# Tuning a nanobody against an anti-sigma factor antagonist

The target is an anti-sigma factor antagonist from Spongiactinospora, or possibly one domain of it.

Target sequence: MDDDTLTIATATRHGVLVVRPAGRLVWNTAGIWHSWLETLPQDRLDGPVLIDLAELAFLDATGVSCLINAHRHLRRPGAAVAFARPGARVTRWLQVTGLLALLPVFDTTEAALRSLLRPMVTP

Starting nanobody, 120 residues: QVQLQESGGGLVQPGGSLRLSCAASGLTSSMNAMSWYRQAPGKERELVATTINPGGVTQYADSVKGRFTISRDNAKNTVSLQMNSLKPEDTAVYYCNLVIFDGDVTEQYWGQGTQVTVSS

A model of the two together, with the target as the first chain:
């Protein structure tokens, strides 16, 4: 019996969409994530996004791909994407795959928000 | 038992190309990441490129983006790194890395490394 669950909460803070997955982001919950992501791009692709990982207990290879694809899908000129507050297990996964160095991951929401709220000036 | 076999290193002039290959024998898991790292003398090992299964998602270090391409043959469990427009700063030992996800446990494997030297 699989007990894997994933829920996704959203909020807006200072013009930043904060997305907070909770539970396990894995092969058999990825559909929940994909469905949420498809709904979101229709309405809210014009601003920065913070993916807050504090309540994410676990991810497998599918889960990591979900996060990479979200970063790629949601990032646009003038609208950055960042990740914050990975727990120890998630951090280790990102470390062993090398992705901690390649994705914009921050220890705190404050640092992530500071990065996302940098002025975007087009000459 | 998983074993990694690397090939393709060598000496090349600046501006040249090389293709590295890494075959993972004994790999039965479909949930894994295959990556290339490099380590230059006096520097720490750094990630160059990674590819994640399932999905085939790739990521690259900024220093190689646009010049290097990681690709994967899932039928042969082989990952390749095409390196174009090589520069002297690309000189390093290149290592194949495999991470397997098995429930809550991760297993990590490294190749022995292959030397890439970019020099006139």
């Amino acid at each position: 019996m699989d007990d894997d669950t994933l829920t996704i909460a959203t909020a807006t803070r200072h013009g930043v969409l904060v997305v907070r997955p909770a539970g396990r982001l894995v092969w058999n919950t990825a559909g929940i994530w994909h469905s949420w992501l498809e709904t979101l791009p229709q309405d809210r692709l014009d601003g920065p996004v913070l993916i807050d990982l504090a309540e994410l207990a676990f991810l497998d290879a599918t889960g990591v791909s979900c996060l990479i694809n979200a970063h790629r899908h949601l990032r646009r000129p003038g609208a950055a994407v960042a990740f914050a507050r990975p727990g120890a297990r998630v951090t280790r996964w990102l470390q062993v795959t090398g992705l901690l160095a390649l994705l914009p991951v921050f220890d705190t929401t404050e640092a992530a928000l500071r990065s996302l709220l940098r002025p975007m000036v087009t000459p | 038992q998983v074993q990694l076999q690397e090939s393709g290193g060598g000496l090349v002039q600046p501006g040249g190309s090389l293709r590295l290959s890494c075959a993972a024998s004994g790999l039965t898991s479909s949930m894994n990441a295959m990556s290339w790292y490099r380590q230059a003398p006096g520097k720490e090992r750094e990630l160059v490129a990674t590819t994640i299964n399932p999905g085939g998602v790739t990521q690259y270090a900024d220093s190689v983006k646009g010049r290097f391409t990681i690709s994967r043959d899932n039928a042969k469990n082989t990952v390749s790194l095409q390196m174009n427009s090589l520069k002297p700063e690309d000189t390093a030992v290149y290592y194949c890395n495999l991470v397997i996800f098995d429930g809550d446990v991760t297993e990590q494997y490294w190749g022995q490394g292959t030397q890439v030297t970019v020099s006139s």

The site is mostly helical. One stretch of the target runs from Ala61 to Arg72 and another from Arg89 to Leu102, with Asp60, Arg75, Gly98 and Leu103 in adjoining loops. Nanobody residues are numbered sequentially, without an antibody scheme.

All structures and binding effects here are computed, not measured in a lab. Each mutant is built on the incumbent, the best design so far, and compared with it.

## 1. V57I + G103Y

V57I + G103Y may make the binder less potent than the incumbent. The binder's Val57, in CDR2, rests against the target's Ser65 and Ile68, while its Gly103, in CDR3, has no lasting contact. Both substitutions add bulk, but the mutant has no reliable pose to show whether either causes crowding.

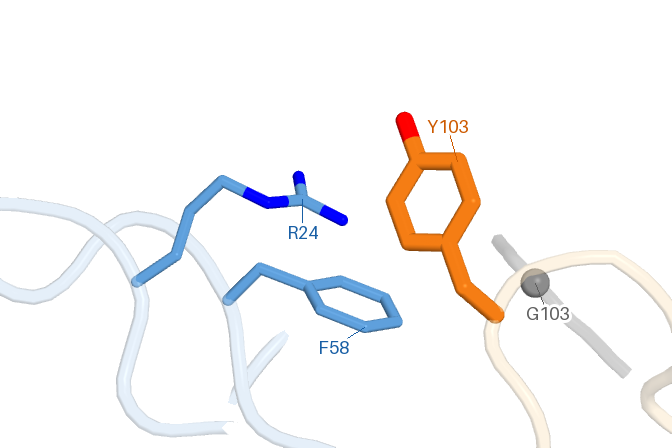
G103Y near the target's Arg24 and Phe58, overlaid on the earlier pose, with the old side chain gray, the new one orange and target residues blue. Here and below, any dashes link polar atoms that lie close in one sampled model; the text follows the consensus of the predictions, so the two can differ.

## 2. F101V + D104L

It seems from the prediction that F101V + D104L binds far less strongly than the incumbent. In CDR3, Phe101 lies against the target's Trp93 and Thr97, and Asp104 forms a salt bridge with its Arg89. Valine lacks the ring's reach and leucine has no charge. Either loss could matter, and no dependable pose emerges.

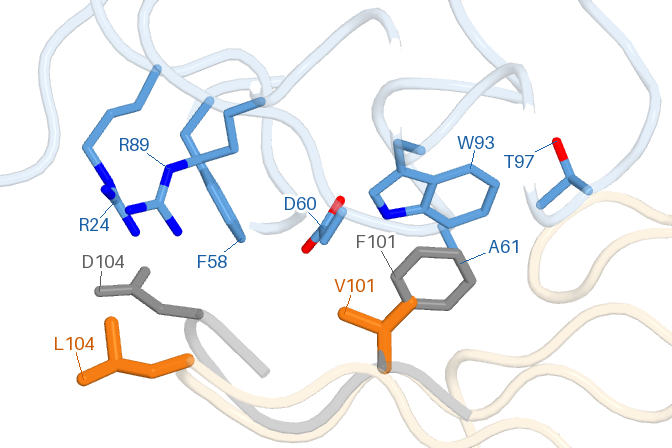
F101V + D104L overlaid on the earlier pose, with the target's Arg89, Trp93 and Thr97.

## 3. M31T + N32R + V99L

In the computed comparison, M31T + N32R + V99L performs far worse than the incumbent. In CDR1, Met31 leans on the target's Asp60 and Ala61, while Asn32 has no steady partner. CDR3's Val99 meets the target's Val96. The mutant shortens one contacting side chain, lengthens another and adds a charge, and its uncertain placement leaves the cause open.

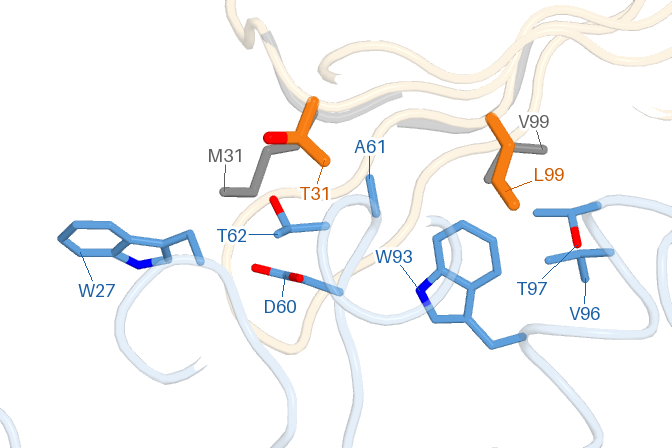
M31T and V99L overlaid on the earlier pose, with the target's Asp60, Ala61 and Val96.

## 4. I52P + F101M + D104H

I52P + F101M + D104H gets flagged as probably much looser than the incumbent, by prediction. CDR2's Ile52 touches the target's Ala61, and proline there could distort the backbone. The CDR3 substitutions again remove the ring beside the target's Trp93 and the acid paired with its Arg89. The modelled complex is too uncertain to separate these effects.

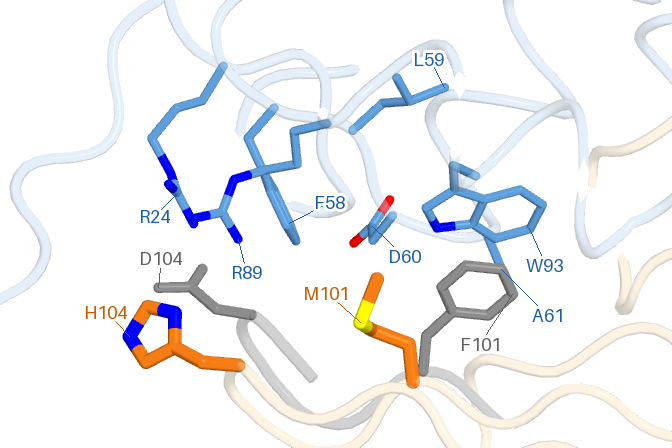
F101M and D104H overlaid on the earlier pose, with the target's Ala61, Arg89 and Trp93.

## 5. V57A + V105D + T106G

For V57A + V105D + T106G, the computed outcome is positive for binding. The binder's Ala57 keeps valine's contacts with the target's Ser65 and Ile68. In CDR3, Asp105 grazes the target's Trp93 where valine had no steady contact, and Gly106 brushes both Arg92 and Trp93 where threonine brushed only Arg92.

The binder's unchanged Phe101 also reaches the target's Val64. Trimming side chains may let the loops settle closer, though no single substitution can take the credit. All three carry forward.

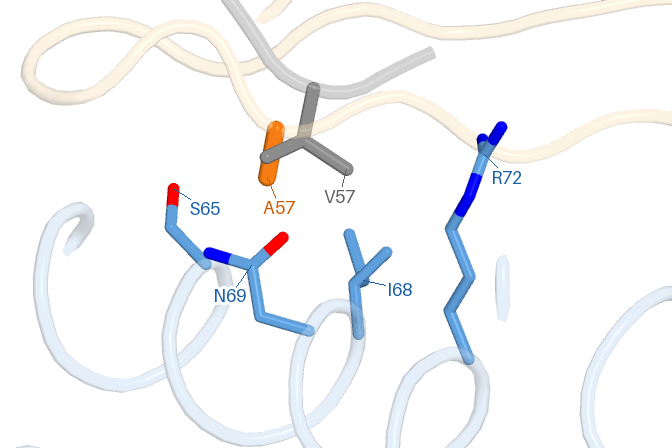
V57A with the target's Ser65, Ile68, Asn69 and Arg72.

## 6. F101Y + D105S

The prediction is that F101Y + D105S may leave the binder far less potent than the incumbent. The binder's Phe101 nestles among the target's Ala61, Val64, Trp93 and Thr97, whereas Asp105 only skims Trp93. Tyrosine's hydroxyl could be awkward in such a greasy spot, but there is no trustworthy pose to confirm it.

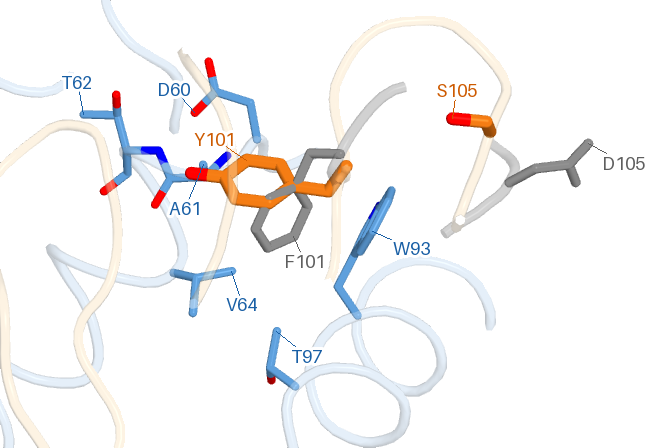
F101Y + D105S overlaid on the earlier pose, with the target's Ala61, Val64, Trp93 and Thr97.

## 7. S35E + A57V

S35E + A57V appears, as modelled, to bind less strongly than the incumbent. The nanobody docks differently. Its position 35, in CDR1, swaps a faint contact with the target's Thr97 for one with Ala61, and position 57 leaves Ser65 and Ile68 to graze Val96. The starting design held valine there in the usual pose, so the new glutamate may be driving the move.

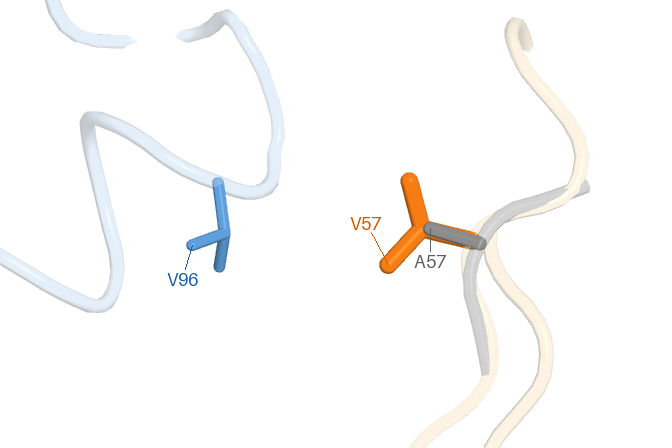
A57V by the target's Val96, with the old binder overlaid on the new pose.

## 8. A57L + Q59K

Against the target, A57L + Q59K is predicted to do worse than the incumbent. The pose shifts here too. The binder's Leu57 lands on the target's Val96, away from Ser65 and Ile68. In CDR2, Gln59 lay against the target's Leu99 and Leu102, but Lys59 ends up on Trp93. A charge plausibly suits that leucine patch poorly, though the bulkier residue 57 could also be responsible.

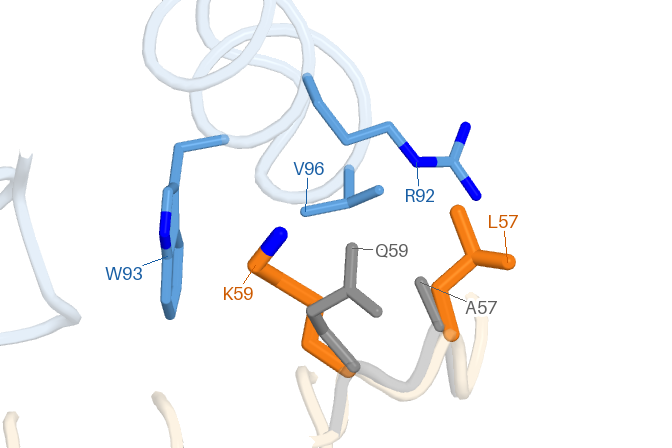
A57L + Q59K by the target's Arg92, Trp93 and Val96, with the old binder overlaid on the new pose.

## 9. Q59M + Q108K

The prediction flags Q59M + Q108K as probably tighter than the incumbent. The binder's Met59 keeps glutamine's contacts with the target's Leu99 and Leu102 and adds Ile68 and Leu103, as suits a flexible, nonpolar chain. In CDR3, Gln108 only brushed the target's Val96, whereas Lys108 hydrogen-bonds to its backbone.

Either gain could outweigh the loosening of the binder's Thr50 from the target's Leu99. Both substitutions join the incumbent.

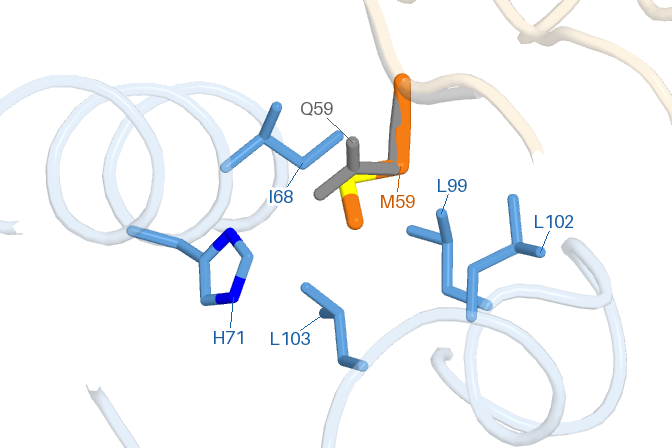
Q59M among the target's Ile68, His71, Leu99, Leu102 and Leu103.

## 10. I52V + N53V + V99S

I52V + N53V + V99S computes as strongly negative for binding. The binder's Ile52 now spans the target's Ala61, Val64 and Ile68, its Asn53 skims Ala61, and its Val99 rests on Val96. Shortening residue 52 and making residue 99 polar probably sacrifice hydrophobic contact, although the mutant cannot be placed with confidence.

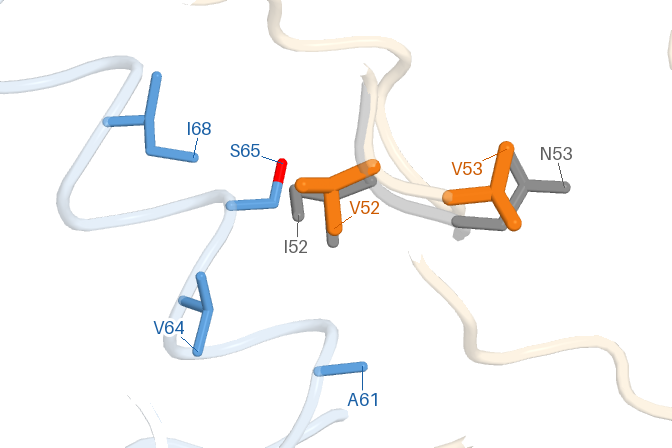
I52V and N53V with the target's Ala61, Val64, Ser65 and Ile68.

## 11. A57L + M59I + G106M

A57L + M59I + G106M may sharply reduce predicted potency relative to the incumbent. The binder gains bulk at Ala57, against the target's Ser65 and Ile68, and at Gly106, beside its Trp93. Shorter, branched isoleucine replaces Met59 on the leucine patch. Crowding is plausible, but no convincing pose is available to check.

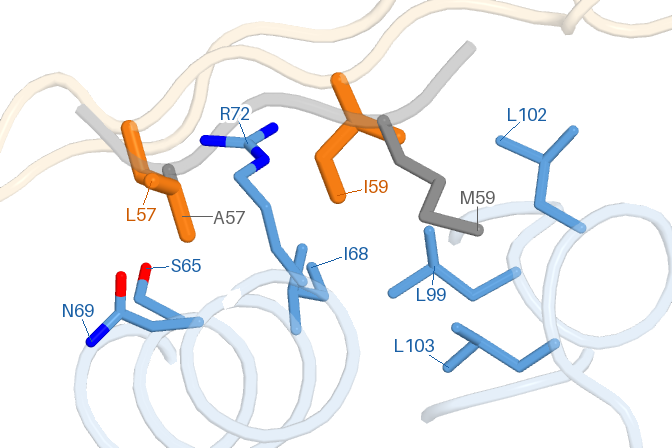
A57L and M59I with the target's Ser65, Ile68, Leu99, Leu102 and Leu103.

## 12. P54K + F101Y + D105R

It looks from the modelling as though P54K + F101Y + D105R binds far less strongly than the incumbent. In CDR2, Lys54 firms up proline's light contacts with the target's Ala61 and Thr62 and makes a backbone hydrogen bond with Ser65. The binder's Gly103 gains one with the target's Arg89.

However, the ring at 101 leaves the target's Asp60, Ala61, Val64 and Thr97 for Arg92 and Val96, keeping only Trp93. The binder's Asp105, which forms a salt bridge with Arg92 in this incumbent, becomes an arginine with no stable partner. These losses apparently outweigh the new hydrogen bonds.

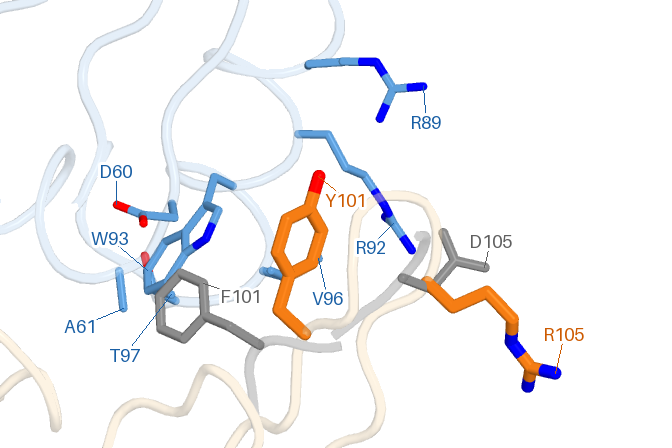
F101Y and D105R with the target's Asp60, Ala61, Arg89, Arg92, Trp93 and Val96.

## 13. M31E + T50I

M31E + T50I performs far better than the incumbent in the prediction. CDR2's Thr50 only grazed the target's Leu99, whereas Ile50 sits firmly against Thr97, plausibly filling space with nonpolar surface. The binder's Glu31 keeps methionine's contact with the target's Ala61 but brings a negative charge near Asp60, which should be unfavorable.

That makes T50I the easier substitution to rationalize, but neither is tested alone, and the contacts hardly explain so large a gain. Both carry forward.

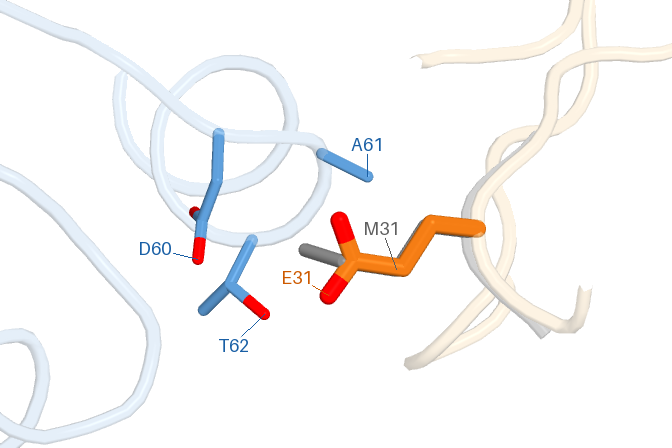
M31E beside the target's Asp60, Ala61 and Thr62.

## 14. D102F + D104T

D102F + D104T is flagged as probably indistinguishable from the incumbent in predicted binding. The binder's residue 102 skims the target's Trp93 as either aspartate or phenylalanine. Thr104 gives up the salt bridge to the target's Arg89 and merely brushes Arg89 and Arg92. The bridge thus looks dispensable here, which points suspicion toward the loss of Phe101 in mutants 2 and 4. The incumbent stays.

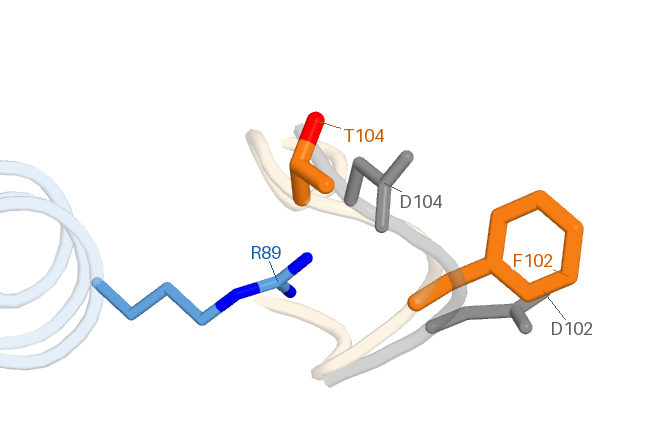
D102F + D104T near the target's Arg89.

## 15. M59T + D105I

With M59T + D105I, the computed outcome is about flat for binding. The binder's Thr59 loses the target's Leu103 and only lightly touches Ile68, Leu99 and Leu102. Its residue 105 trades a glancing contact with the target's Val96 for similar ones with Arg92 and Trp93. The contacts do not explain why thinner packing costs so little, but methionine seems not to be essential. The incumbent is kept.

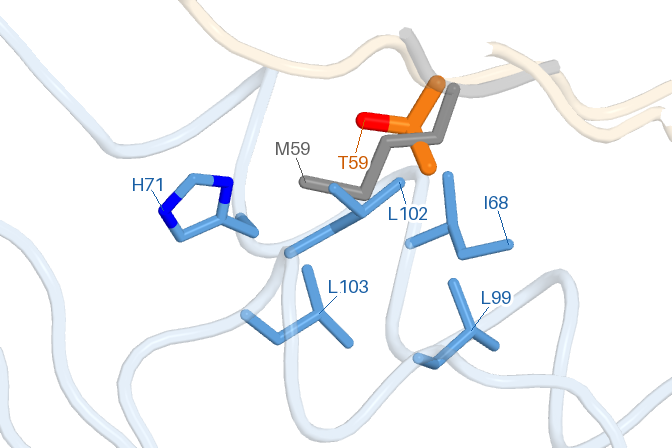
M59T among the target's Ile68, Leu99, Leu102 and Leu103.

## 16. E31I + F101Y

E31I + F101Y may lower the binder's computed potency relative to the incumbent. Its Ile31 removes the like charge near the target's Asp60 but also loses Ala61. As in mutant 12, Tyr101 abandons the target's Asp60, Ala61 and Val64 to lie against Arg92, Trp93 and Val96. The binder's Asn32 picks up Trp93, apparently without compensating. The repeated shift suggests that the hydroxyl displaces the ring.

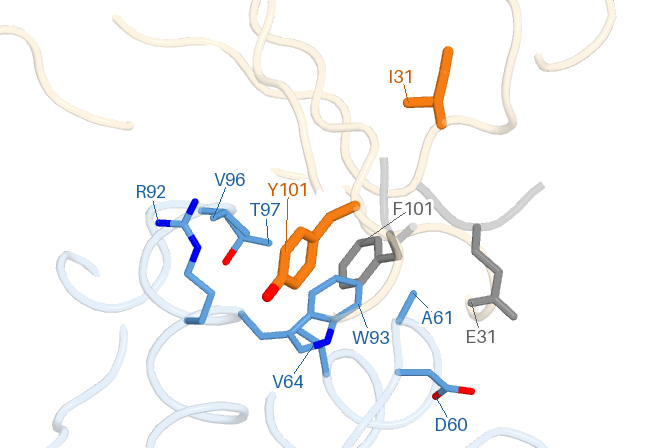
E31I + F101Y with the target's Asp60, Ala61, Val64, Arg92, Trp93 and Val96.

## What this target wants

The best design is mutant 13, carrying M31E + T50I + V57A + Q59M + V105D + T106G + Q108K. It is predicted to bind far better than the start, with a confidently modelled interface.

Final sequence: QVQLQESGGGLVQPGGSLRLSCAASGLTSSENAMSWYRQAPGKERELVAITINPGGATMYADSVKGRFTISRDNAKNTVSLQMNSLKPEDTAVYYCNLVIFDGDDGEKYWGQGTQVTVSS

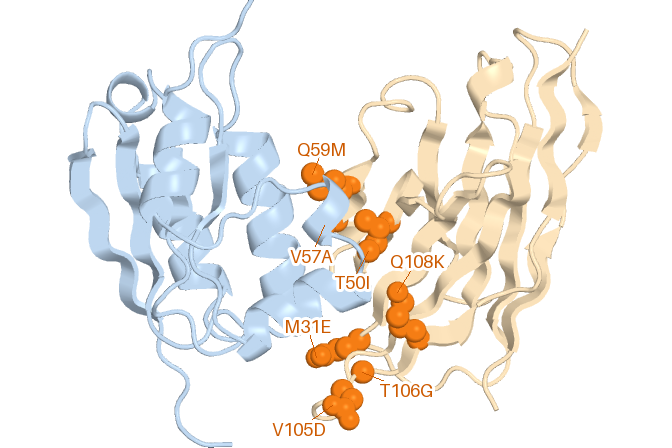
The final complex, with the target pale blue, the binder pale orange and side chains that differ from the start as orange spheres.

The predictions favor a largely hydrophobic interface. Keep the binder's Phe101 against the target's Ala61, Val64 and Trp93: every mutant replacing it fares worse, even with tyrosine, though always alongside other substitutions. Around it, they favor the binder's Ile52 on the target's Ala61, Val64 and Ile68, Ile50 on Thr97, Val99 on Val96, and framework Leu47 on Gly98 and Leu102.

A small side chain looks best at the binder's position 57, facing the target's Ser65. At 59, methionine covers the target's leucine patch well, though threonine seems tolerated.

The favored polar contacts are hydrogen bonds from the binder's Thr58 to the target's Arg72 and from its Lys108 to the backbone of Val96. The binder's Glu31 belongs to the best design despite neighboring the target's Asp60, while positions 102, 104 and 105 appear more forgiving.

The predictions argue against extra bulk at the binder's position 57 and, more tentatively, against glutamate at 35, lysine at 59 and arginine at 105.